# Nanobody design against a Bacillota N-acetyltransferase domain-containing protein

Target sequence: MVENFVIVPLTTEDREQACRVFEQTIPEAFAAEGLGHLIEDIREEVDGKRKLVNAALGAASSSDPHGKGKTAGESPVLFLVAKIGREVVGTISYGPCGKETRDCTRNALDEVGELGSLYVLPAYQGQGIGAALIEAMAKALQERGIERFCLDSGYKRAQQKWLRKFGEPYVVAKDYWGPGQDHMVWLCQVGDYVVRR

Starting nanobody, numbered sequentially along the chain like the target: DVQLVESGGGVVQPGGSLRLSCVASGYTVSLFSMGWYRQAPGKEREKVAHITRDGDTEYADSAKGRFTISRDESKNTVYLQMNSLRPEDTAAYYCRAAAARIIGEYWGQGTLVTVSS

Here is the predicted structure of the unmutated complex.
């Protein structure tokens, strides 16, 4: 493992560097598929992650807890960053399930929050930072009394990784994105991913 | 396997109108950013119109005010309404679907539009 990295909640000071993680990792993922020329599609994806960062920062700064209850079926938006010194080198998020998860599960997981936005800068990949981000998020969820999370993927490379990490999917929607392009949803117990030692 | 099928092309006089359709099979159009592109003989393929998954639209300068992209999810179809057609609109028109969630891009086979007197 790289020494000196820490995992902390996203703060306003981290906004620009977290967005820089998206700006570096998302184009690399497209380039790895021979699709680096899709500049507008890459920009659209990066902008979506910027909006998520801004939403997470807005929720964190709210001084109005709206009393004891949350709206039924809503999950909090949480965003963690991995840092080396002052540099953000990785991200992970948790929030309400996206369109694909709702569609593929027929809304069965509407009250279960979804992990996403898991990125590690290319120079720091392969050093256990991704696994540490998942473990840190699981710990943060456990501390909030959240017992389950989901995640989804239609991207074949991510599916191979998540099959190894999370095991058998909760749902496999065959050909969801077209012939040969399945969508997978995992439903996981938070306690299985909390490091206790 | 035909995935995106365009239709509605043909020969039309200047000032006329055509509506192109792109029927998707095996793809749900609301999951994708959809677009219309065109390629005149000897020229590079160029974007004409685009609609995001959220319904936001964009147009090339040459198409603004004359062309309209729309989506009908019940028919799994994307349309390009082309009004006030000009000879320079003559091209093969292609439907495109793209989704960042799978890092994927798909094209139809094209439909020919000829604008001539």
């Amino acid at each position: 493992m790289v020494e000196n990295f820490v995992i902390v909640p996203l703060t306003t000071e981290d906004r620009e560097q977290a967005c820089r993680v998206f700006e570096q990792t998302i184009p690399e993922a497209f380039a790895a598929e021979g699709l680096g020329h899709l500049i507008e599609d890459i920009r659209e994806e990066v902008d979506g992650k910027r909006k998520l960062v801004n939403a997470a920062l807005g929720a964190a700064s709210s001084s109005d807890p709206h009393g004891k209850g949350k709206t039924a079926g809503e999950s909090p938006v949480l965003f963690l960053v991995a840092k080396i010194g002052r540099e953000v080198v990785g991200t992970i998020s948790y929030g309400p399930c996206g369109k694909e998860t709702r569609d593929c599960t027929r809304n069965a997981l509407d009250e279960v929050g979804e992990l996403g936005s898991l990125y590690v800068l290319p120079a720091y990949q392969g050093q256990g930072i991704g696994a540490a981000l998942i473990e840190a998020m699981a710990k943060a969820l456990q501390e909030r009394g959240i017992e389950r999370f989901c995640l989804d993927s239609g991207y074949k490379r991510a599916q191979q990784k998540w099959l190894r990490k999370f095991g058998e999917p909760y749902v496999v929607a065959k050909d969801y994105w077209g012939p040969g392009q399945d969508h997978m949803v995992w439903l996981c117990q938070v306690g299985d991913y909390v490091v206790r030692r | 396997d035909v995935q995106l099928v365009e239709s509605g092309g043909g020969v039309v006089q200047p000032g006329g109108s055509l509506r192109l359709s792109c029927v998707a099979s095996g793809y749900t159009v609301s999951l994708f950013s959809m677009g219309w592109y065109r390629q005149a003989p000897g020229k590079e393929r160029e974007k004409v119109a685009h609609i995001t998954r959220d319904g936001d639209t964009e147009y090339a300068d040459s198409a603004k005010g004359r062309f309209t992209i729309s989506r009908d999810e019940s028919k799994n179809t994307v349309y390009l309404q082309m009004n006030s057609l000009r000879p320079e609109d003559t091209a093969a028109y292609y439907c495109r679907a793209a989704a960042a969630r799978i890092i994927g891009e798909y094209w139809g086979q094209g439909t020919l539009v000829t604008v001539s007197s």

All structures and outcomes described here are computed predictions of the interface, not measurements.

## Around the target's Trp177 and Glu33

The first variant combines F32V and Y106H, and the modelled interface deteriorates relative to the start. The nanobody's Phe32, in CDR1, rests against the target's Trp177, which the smaller valine only grazes. In CDR3, histidine gives up the faint contact Tyr106 has with the target's Gln181, and Arg101 loses its salt bridge to the target's Glu100. Reduced cover of the tryptophan may matter, but the two changes cannot be separated.

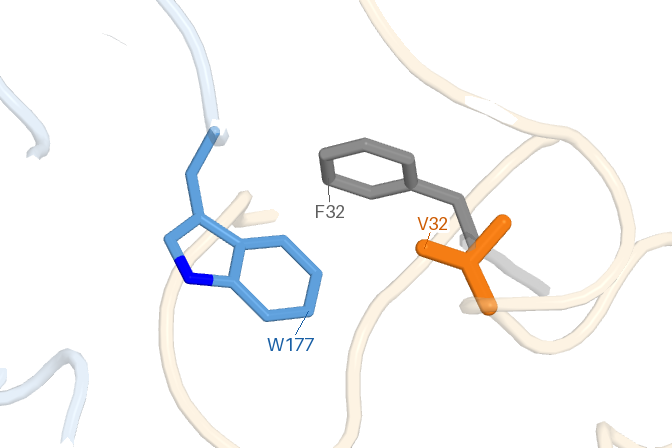
F32V beside the target's Trp177, with the old side chain in gray, the new one in orange and target residues in blue. Dashes in these pictures mark polar contacts in a single prediction; a bond that most other predictions lack is treated as absent in the text.

With T52N and G104R, also made on the starting design, the predicted effect is positive. CDR3's Gly104 hardly reaches the target's Leu35, whereas arginine extends to form a salt bridge with the target's Glu33. In CDR2, Asn52 has less contact with the target's Glu44 than threonine does, and the nanobody's Ser33 loses its hydrogen bond to that residue. The new charge pair is a plausible source of the gain, though it is not tested alone. Both changes are carried forward.

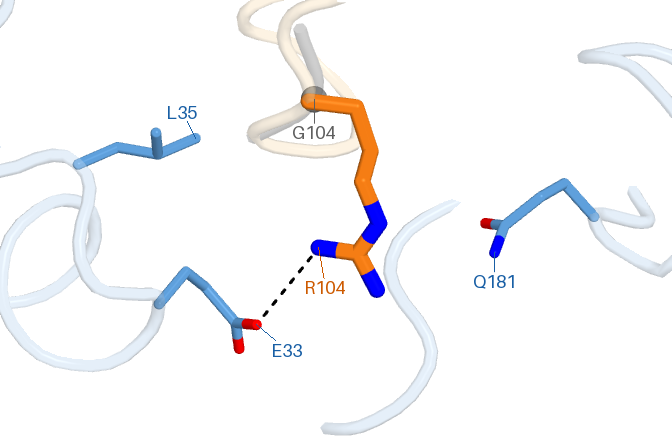
G104R with the target's Glu33, Leu35 and Gln181.

## The target's Glu100, Asp152 and Trp177

R101T makes the modelled interface worse than that of the best design so far. Arg101, in CDR3, forms salt bridges with the target's Glu100 and Asp152 while lying against Trp177. Threonine keeps the tryptophan contact but is short and uncharged, so both bridges go. Since this is the only change, it suggests that the site needs a long, positive side chain.

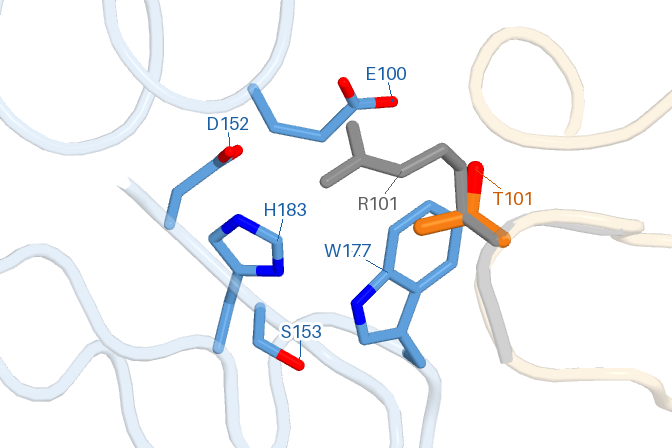
R101T with the target's Glu100, Asp152 and Trp177.

The modelled interface deteriorates sharply with G26N, F32Y and I102W together, although each adds contact. In CDR1, Asn26 meets the target's Pro179, and Tyr32 hydrogen-bonds to the backbone of its Trp177. In CDR3, Ile102 touches the target's Gly154 and Trp177, while tryptophan spreads further, to Asp152, Ser153, Tyr155 and His183. The neighbouring Arg101 loses its own contact with Trp177. The large ring may crowd the loop, but that is an inference from three simultaneous changes.

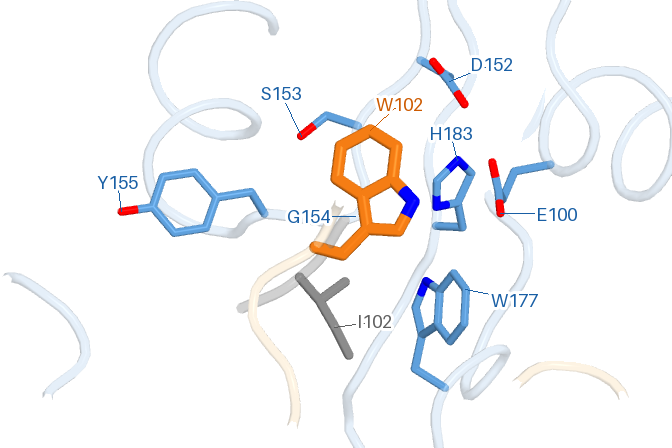
I102W among target residues including Asp152, Gly154, Tyr155, Trp177 and His183.

For R53W, the predicted effect is negative. CDR2's Arg53 pairs with the target's Glu100, and tryptophan trades that salt bridge for contact with the adjacent Lys99. The nanobody's Glu58 also ends up near the like-charged Glu44 of the target. An aromatic surface seems a poor substitute for a positive charge here.

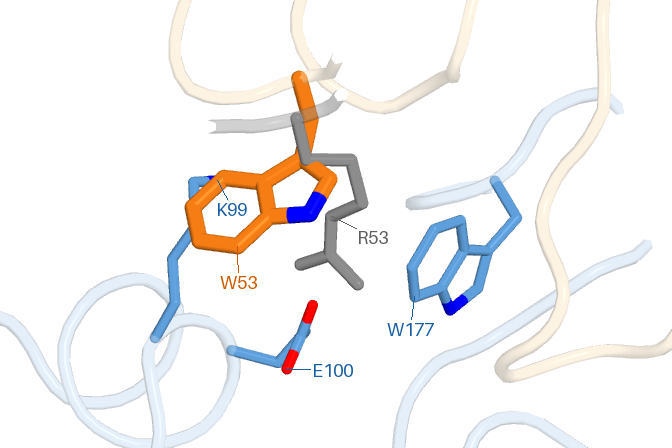
R53W with the target's Lys99, Glu100 and Trp177.

Combining S30G, F32L and E58D also sets the modelled interface back. The nanobody's position 30 only brushes the target's Lys99 before and after, and neither acid at position 58 has a lasting partner. Leu32 largely loses the contact phenylalanine makes with the target's Trp177, and the nanobody's Leu31 and Arg101 let go of that ring too. New contacts from Leu31 to the target's Lys99 and Glu100 apparently do not compensate. The best design so far still carries only T52N and G104R.

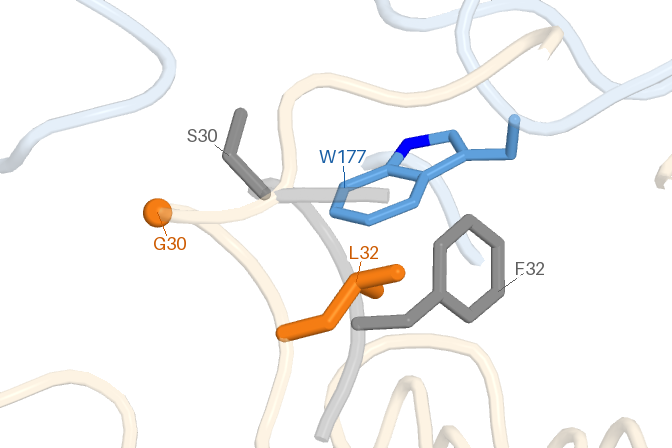
F32L and S30G, shown with the target's Trp177.

## The target's Leu35, Leu38 and Asp41

A98L improves the modelled interface. Alanine at this CDR3 position scarcely reaches the target's Asp41, while leucine lies against it, and no other contact shifts. Leucine cannot pair with the charge, so the benefit probably comes from filling space beside the target's helix. The change is kept.

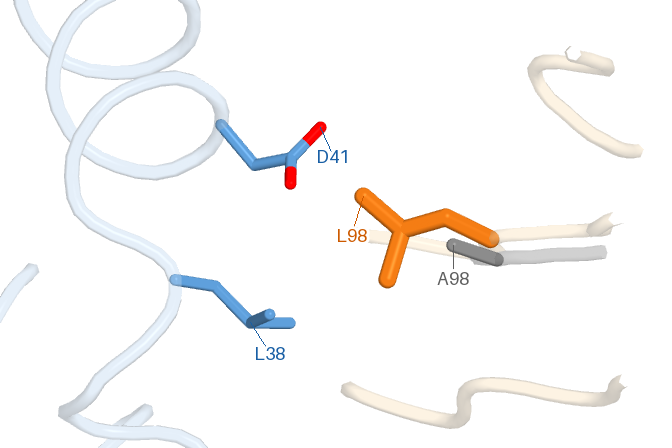
A98L with the target's Leu38 and Asp41.

E105V leaves the modelled interface about level. CDR3's Glu105 sits against the target's Leu35 and Leu38, a greasy setting for a carboxylate. Valine suits that chemistry but reaches only Leu35. Elsewhere, the nanobody's Tyr106 gains a hydrogen bond to the backbone of the target's Trp177, and Arg104 loses its bridge to the target's Glu33. Gains and losses may cancel, and the change is not adopted.

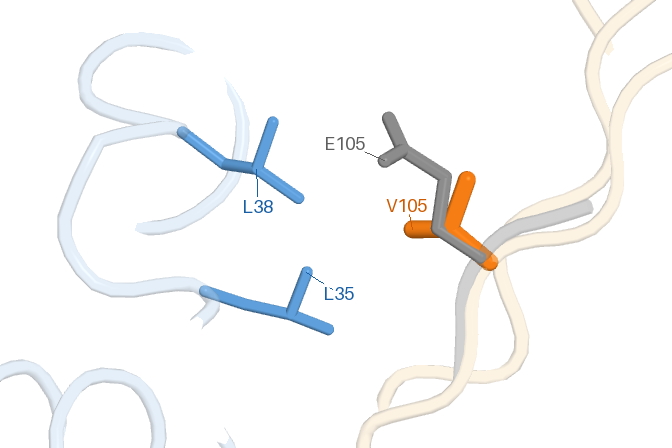
E105V with the target's Leu35 and Leu38.

The next variant brings together T28K, E58T and E105L, and its predicted effect is positive. Unlike valine, Leu105 removes the charge while still touching both target leucines. The other two positions have no steady partner beforehand. Now Lys28, in CDR1, forms a salt bridge with the target's Asp103, and Thr58, in CDR2, hydrogen-bonds to its Glu40. The nanobody's Leu98 also reaches the target's Phe30. Each change makes chemical sense on this acidic surface, so none can take sole credit, and all three join the best design so far.

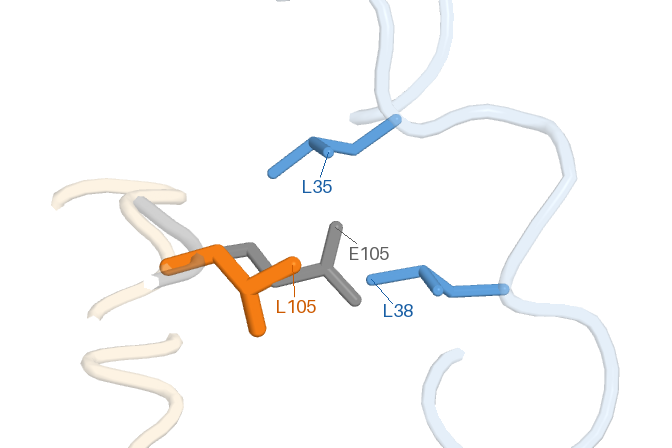
E105L with the target's Leu35 and Leu38.

## CDR1 and the target loop around Tyr176

The modelled interface improves with L31K. The nanobody's Leu31 touches the target's Lys99, Glu100, Tyr176 and Trp177. Lysine concentrates on Tyr176, lying along it and hydrogen-bonding to its backbone. The nanobody's Ile102 and Arg104 gain contact with the target's Gln181, while Phe32 eases away from Trp177. A well-placed polar bond may be worth more here than broad nonpolar contact. Lys31 is carried forward.

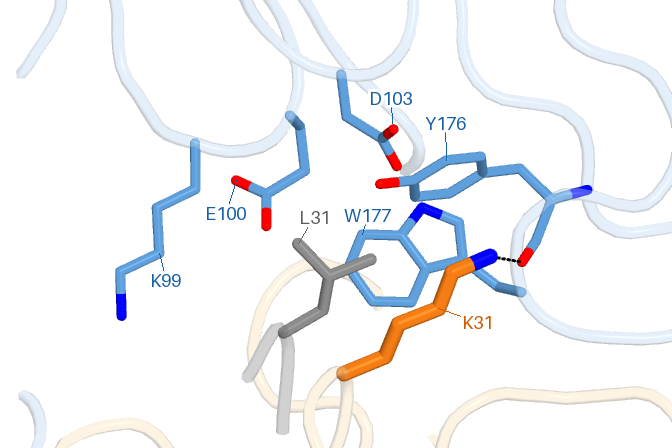
L31K with target residues including Lys99, Glu100, Tyr176 and Trp177.

Together, K31I, F32L and A100D have a negative predicted effect. Ile31 touches the target's Tyr176 and Trp177 but cannot make lysine's hydrogen bond, and Leu32 loses what little contact phenylalanine still has with Trp177. In CDR3, Ala100 fits against the target's Glu45, so aspartate puts two negative charges side by side. The nanobody's Tyr27 also shifts its backbone-directed hydrogen bond from the target's Asp175 to Trp177. The lost bond at position 31 and the charge repulsion are both reasonable suspects.

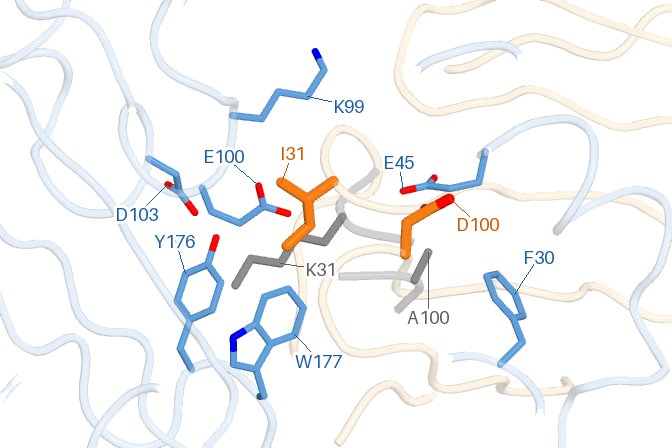
K31I and A100D with target residues including Glu45, Tyr176 and Trp177.

## CDR2 and CDR3 against the target's helices

With R53D, R104Q and L105Y, the modelled interface deteriorates markedly. The nanobody's Arg53 bridges to the target's Glu100 while sitting near the like-charged Lys99. Aspartate reverses this, pairing with Lys99 and facing Glu100. Gln104 only skims the target's Gln181, where arginine makes firm contact, and Tyr105 touches the same two target leucines as Leu105. The nanobody's Tyr27 loses its hold on the target's Asp175 and Gly178. The result is consistent with Glu100 being the more useful partner for position 53, though the other changes may contribute.

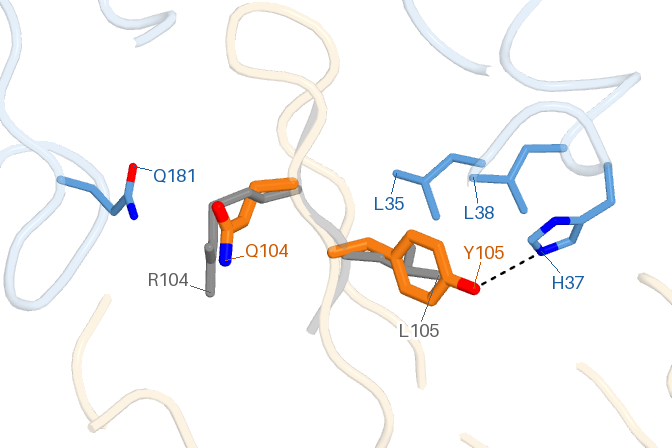
L105Y and R104Q with the target's Leu35, His37, Leu38 and Gln181.

N52H paired with I103T has a strongly negative predicted effect. The nanobody's Asn52 by now hydrogen-bonds to the target's Glu44, and histidine moves that bond to Glu45. CDR3's Ile103 nestles among the target's Ala29, Phe30, Glu33, Leu35 and Tyr155. The smaller, polar threonine loses Ala29 and Leu35. Poorer filling of this mostly hydrophobic pocket is a likely cause, although the histidine cannot be ruled out.

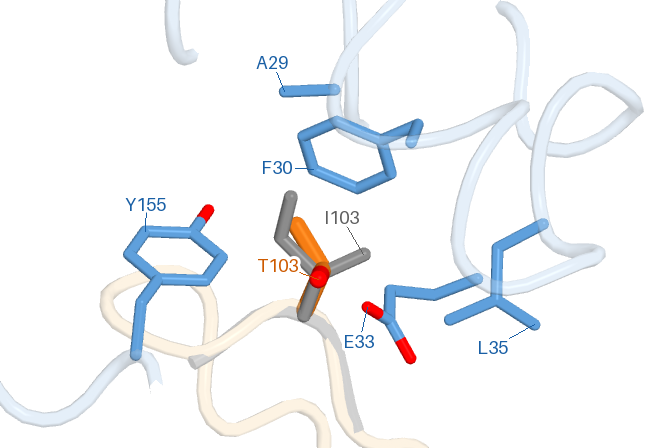
I103T with the target's Ala29, Phe30, Glu33, Leu35 and Tyr155.

H50R makes no appreciable difference to the modelled interface. CDR2's His50 is only just in touch with the target's Glu40 and Asp41, whereas arginine forms salt bridges with both and with Glu44. The contacts do not explain why this brings no gain. One possibility is redundancy, since the nanobody's Lys47 and Arg96 already serve this acidic patch. Histidine stays.

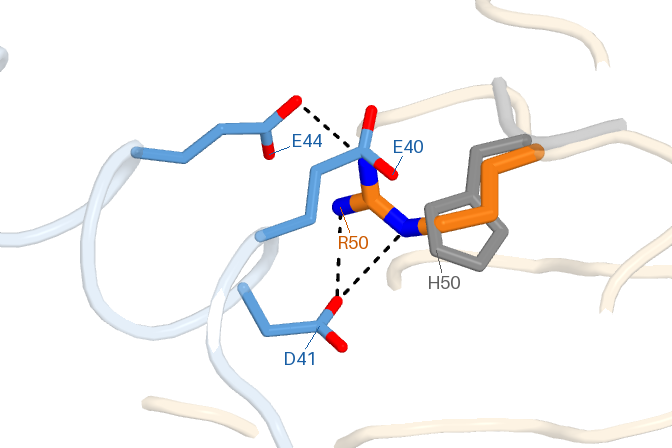
H50R with the target's Glu40, Asp41 and Glu44.

F32Y with R53Y leaves the modelled interface far poorer than that of the best design so far. The nanobody's Tyr32 again lies against the target's Trp177 and hydrogen-bonds to its backbone, where phenylalanine has only slight contact. Tyr53, like tryptophan earlier, touches the target's Lys99 and forfeits the Glu100 salt bridge. The nanobody's Tyr27 loses the target's Asp175 and Gly178 as well. The missing bridge fits the other results at position 53, but Tyr32 appears in two heavy setbacks and may share the responsibility.

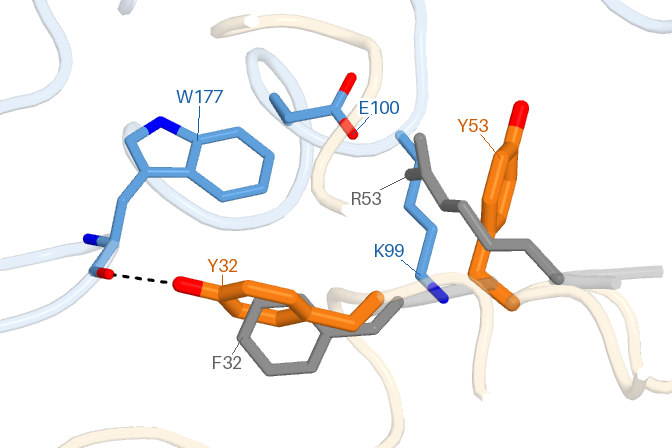
R53Y and F32Y with the target's Lys99, Glu100 and Trp177.

## The resulting design

The best design overall carries T28K, L31K, T52N, E58T, A98L, G104R and E105L. Its modelled interface is far better than the starting one and is predicted with confidence.

Final sequence: DVQLVESGGGVVQPGGSLRLSCVASGYKVSKFSMGWYRQAPGKEREKVAHINRDGDTTYADSAKGRFTISRDESKNTVYLQMNSLRPEDTAAYYCRALAARIIRLYWGQGTLVTVSS

Not every contact persists. The bonds first seen from the nanobody's Lys28 to the target's Asp103, from Thr58 to Glu40 and from Arg104 to Glu33 are not steady features of the final model.

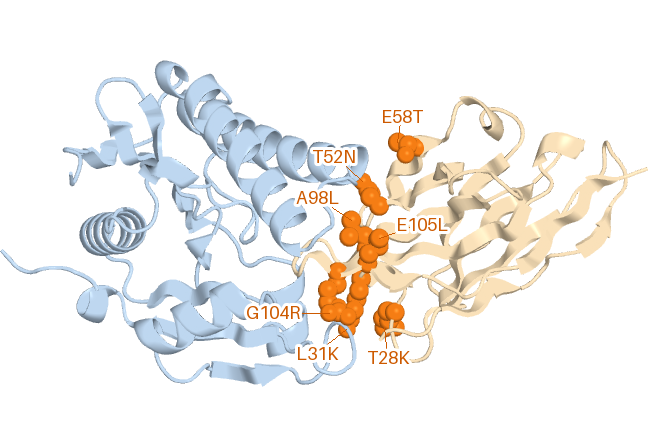
The whole final complex, with the target in pale blue, the nanobody in pale orange and the side chains that differ from the start as orange spheres.

## What the target wants from a binder

The predictions favor long, positive side chains facing the target's Glu100 and Asp152. Arginine at nanobody positions 53 and 101 has the most direct support, since replacing either one alone is detrimental. Lys47 and Arg96 pair with the target's Glu40 and Asp41 and are never varied, while another arginine at position 50 adds nothing evident.

Along the target's Ala29, Phe30, Leu35 and Leu38, the predictions favor sizeable aliphatic residues in CDR3: leucine at 98, isoleucine at 103 and leucine at 105. Only the first is isolated by a single change.

At the target loop from Asp175 to Gln181, the favored design makes hydrogen bonds to the backbone through Tyr27, Lys31 and Tyr106. It covers the target's Trp177 with Ala99, Arg101 and Ile102, and meets Gln181 with Ile102 and Arg104.

The clearest thing to avoid is losing the arginine at 53 or 101. On weaker evidence from combined changes, the predictions also disfavor an acid at 100, tryptophan at 102, a small polar residue at 103 and the replacements tried for Phe32. Extra contacts alone are an unreliable guide to predicted improvement on this target.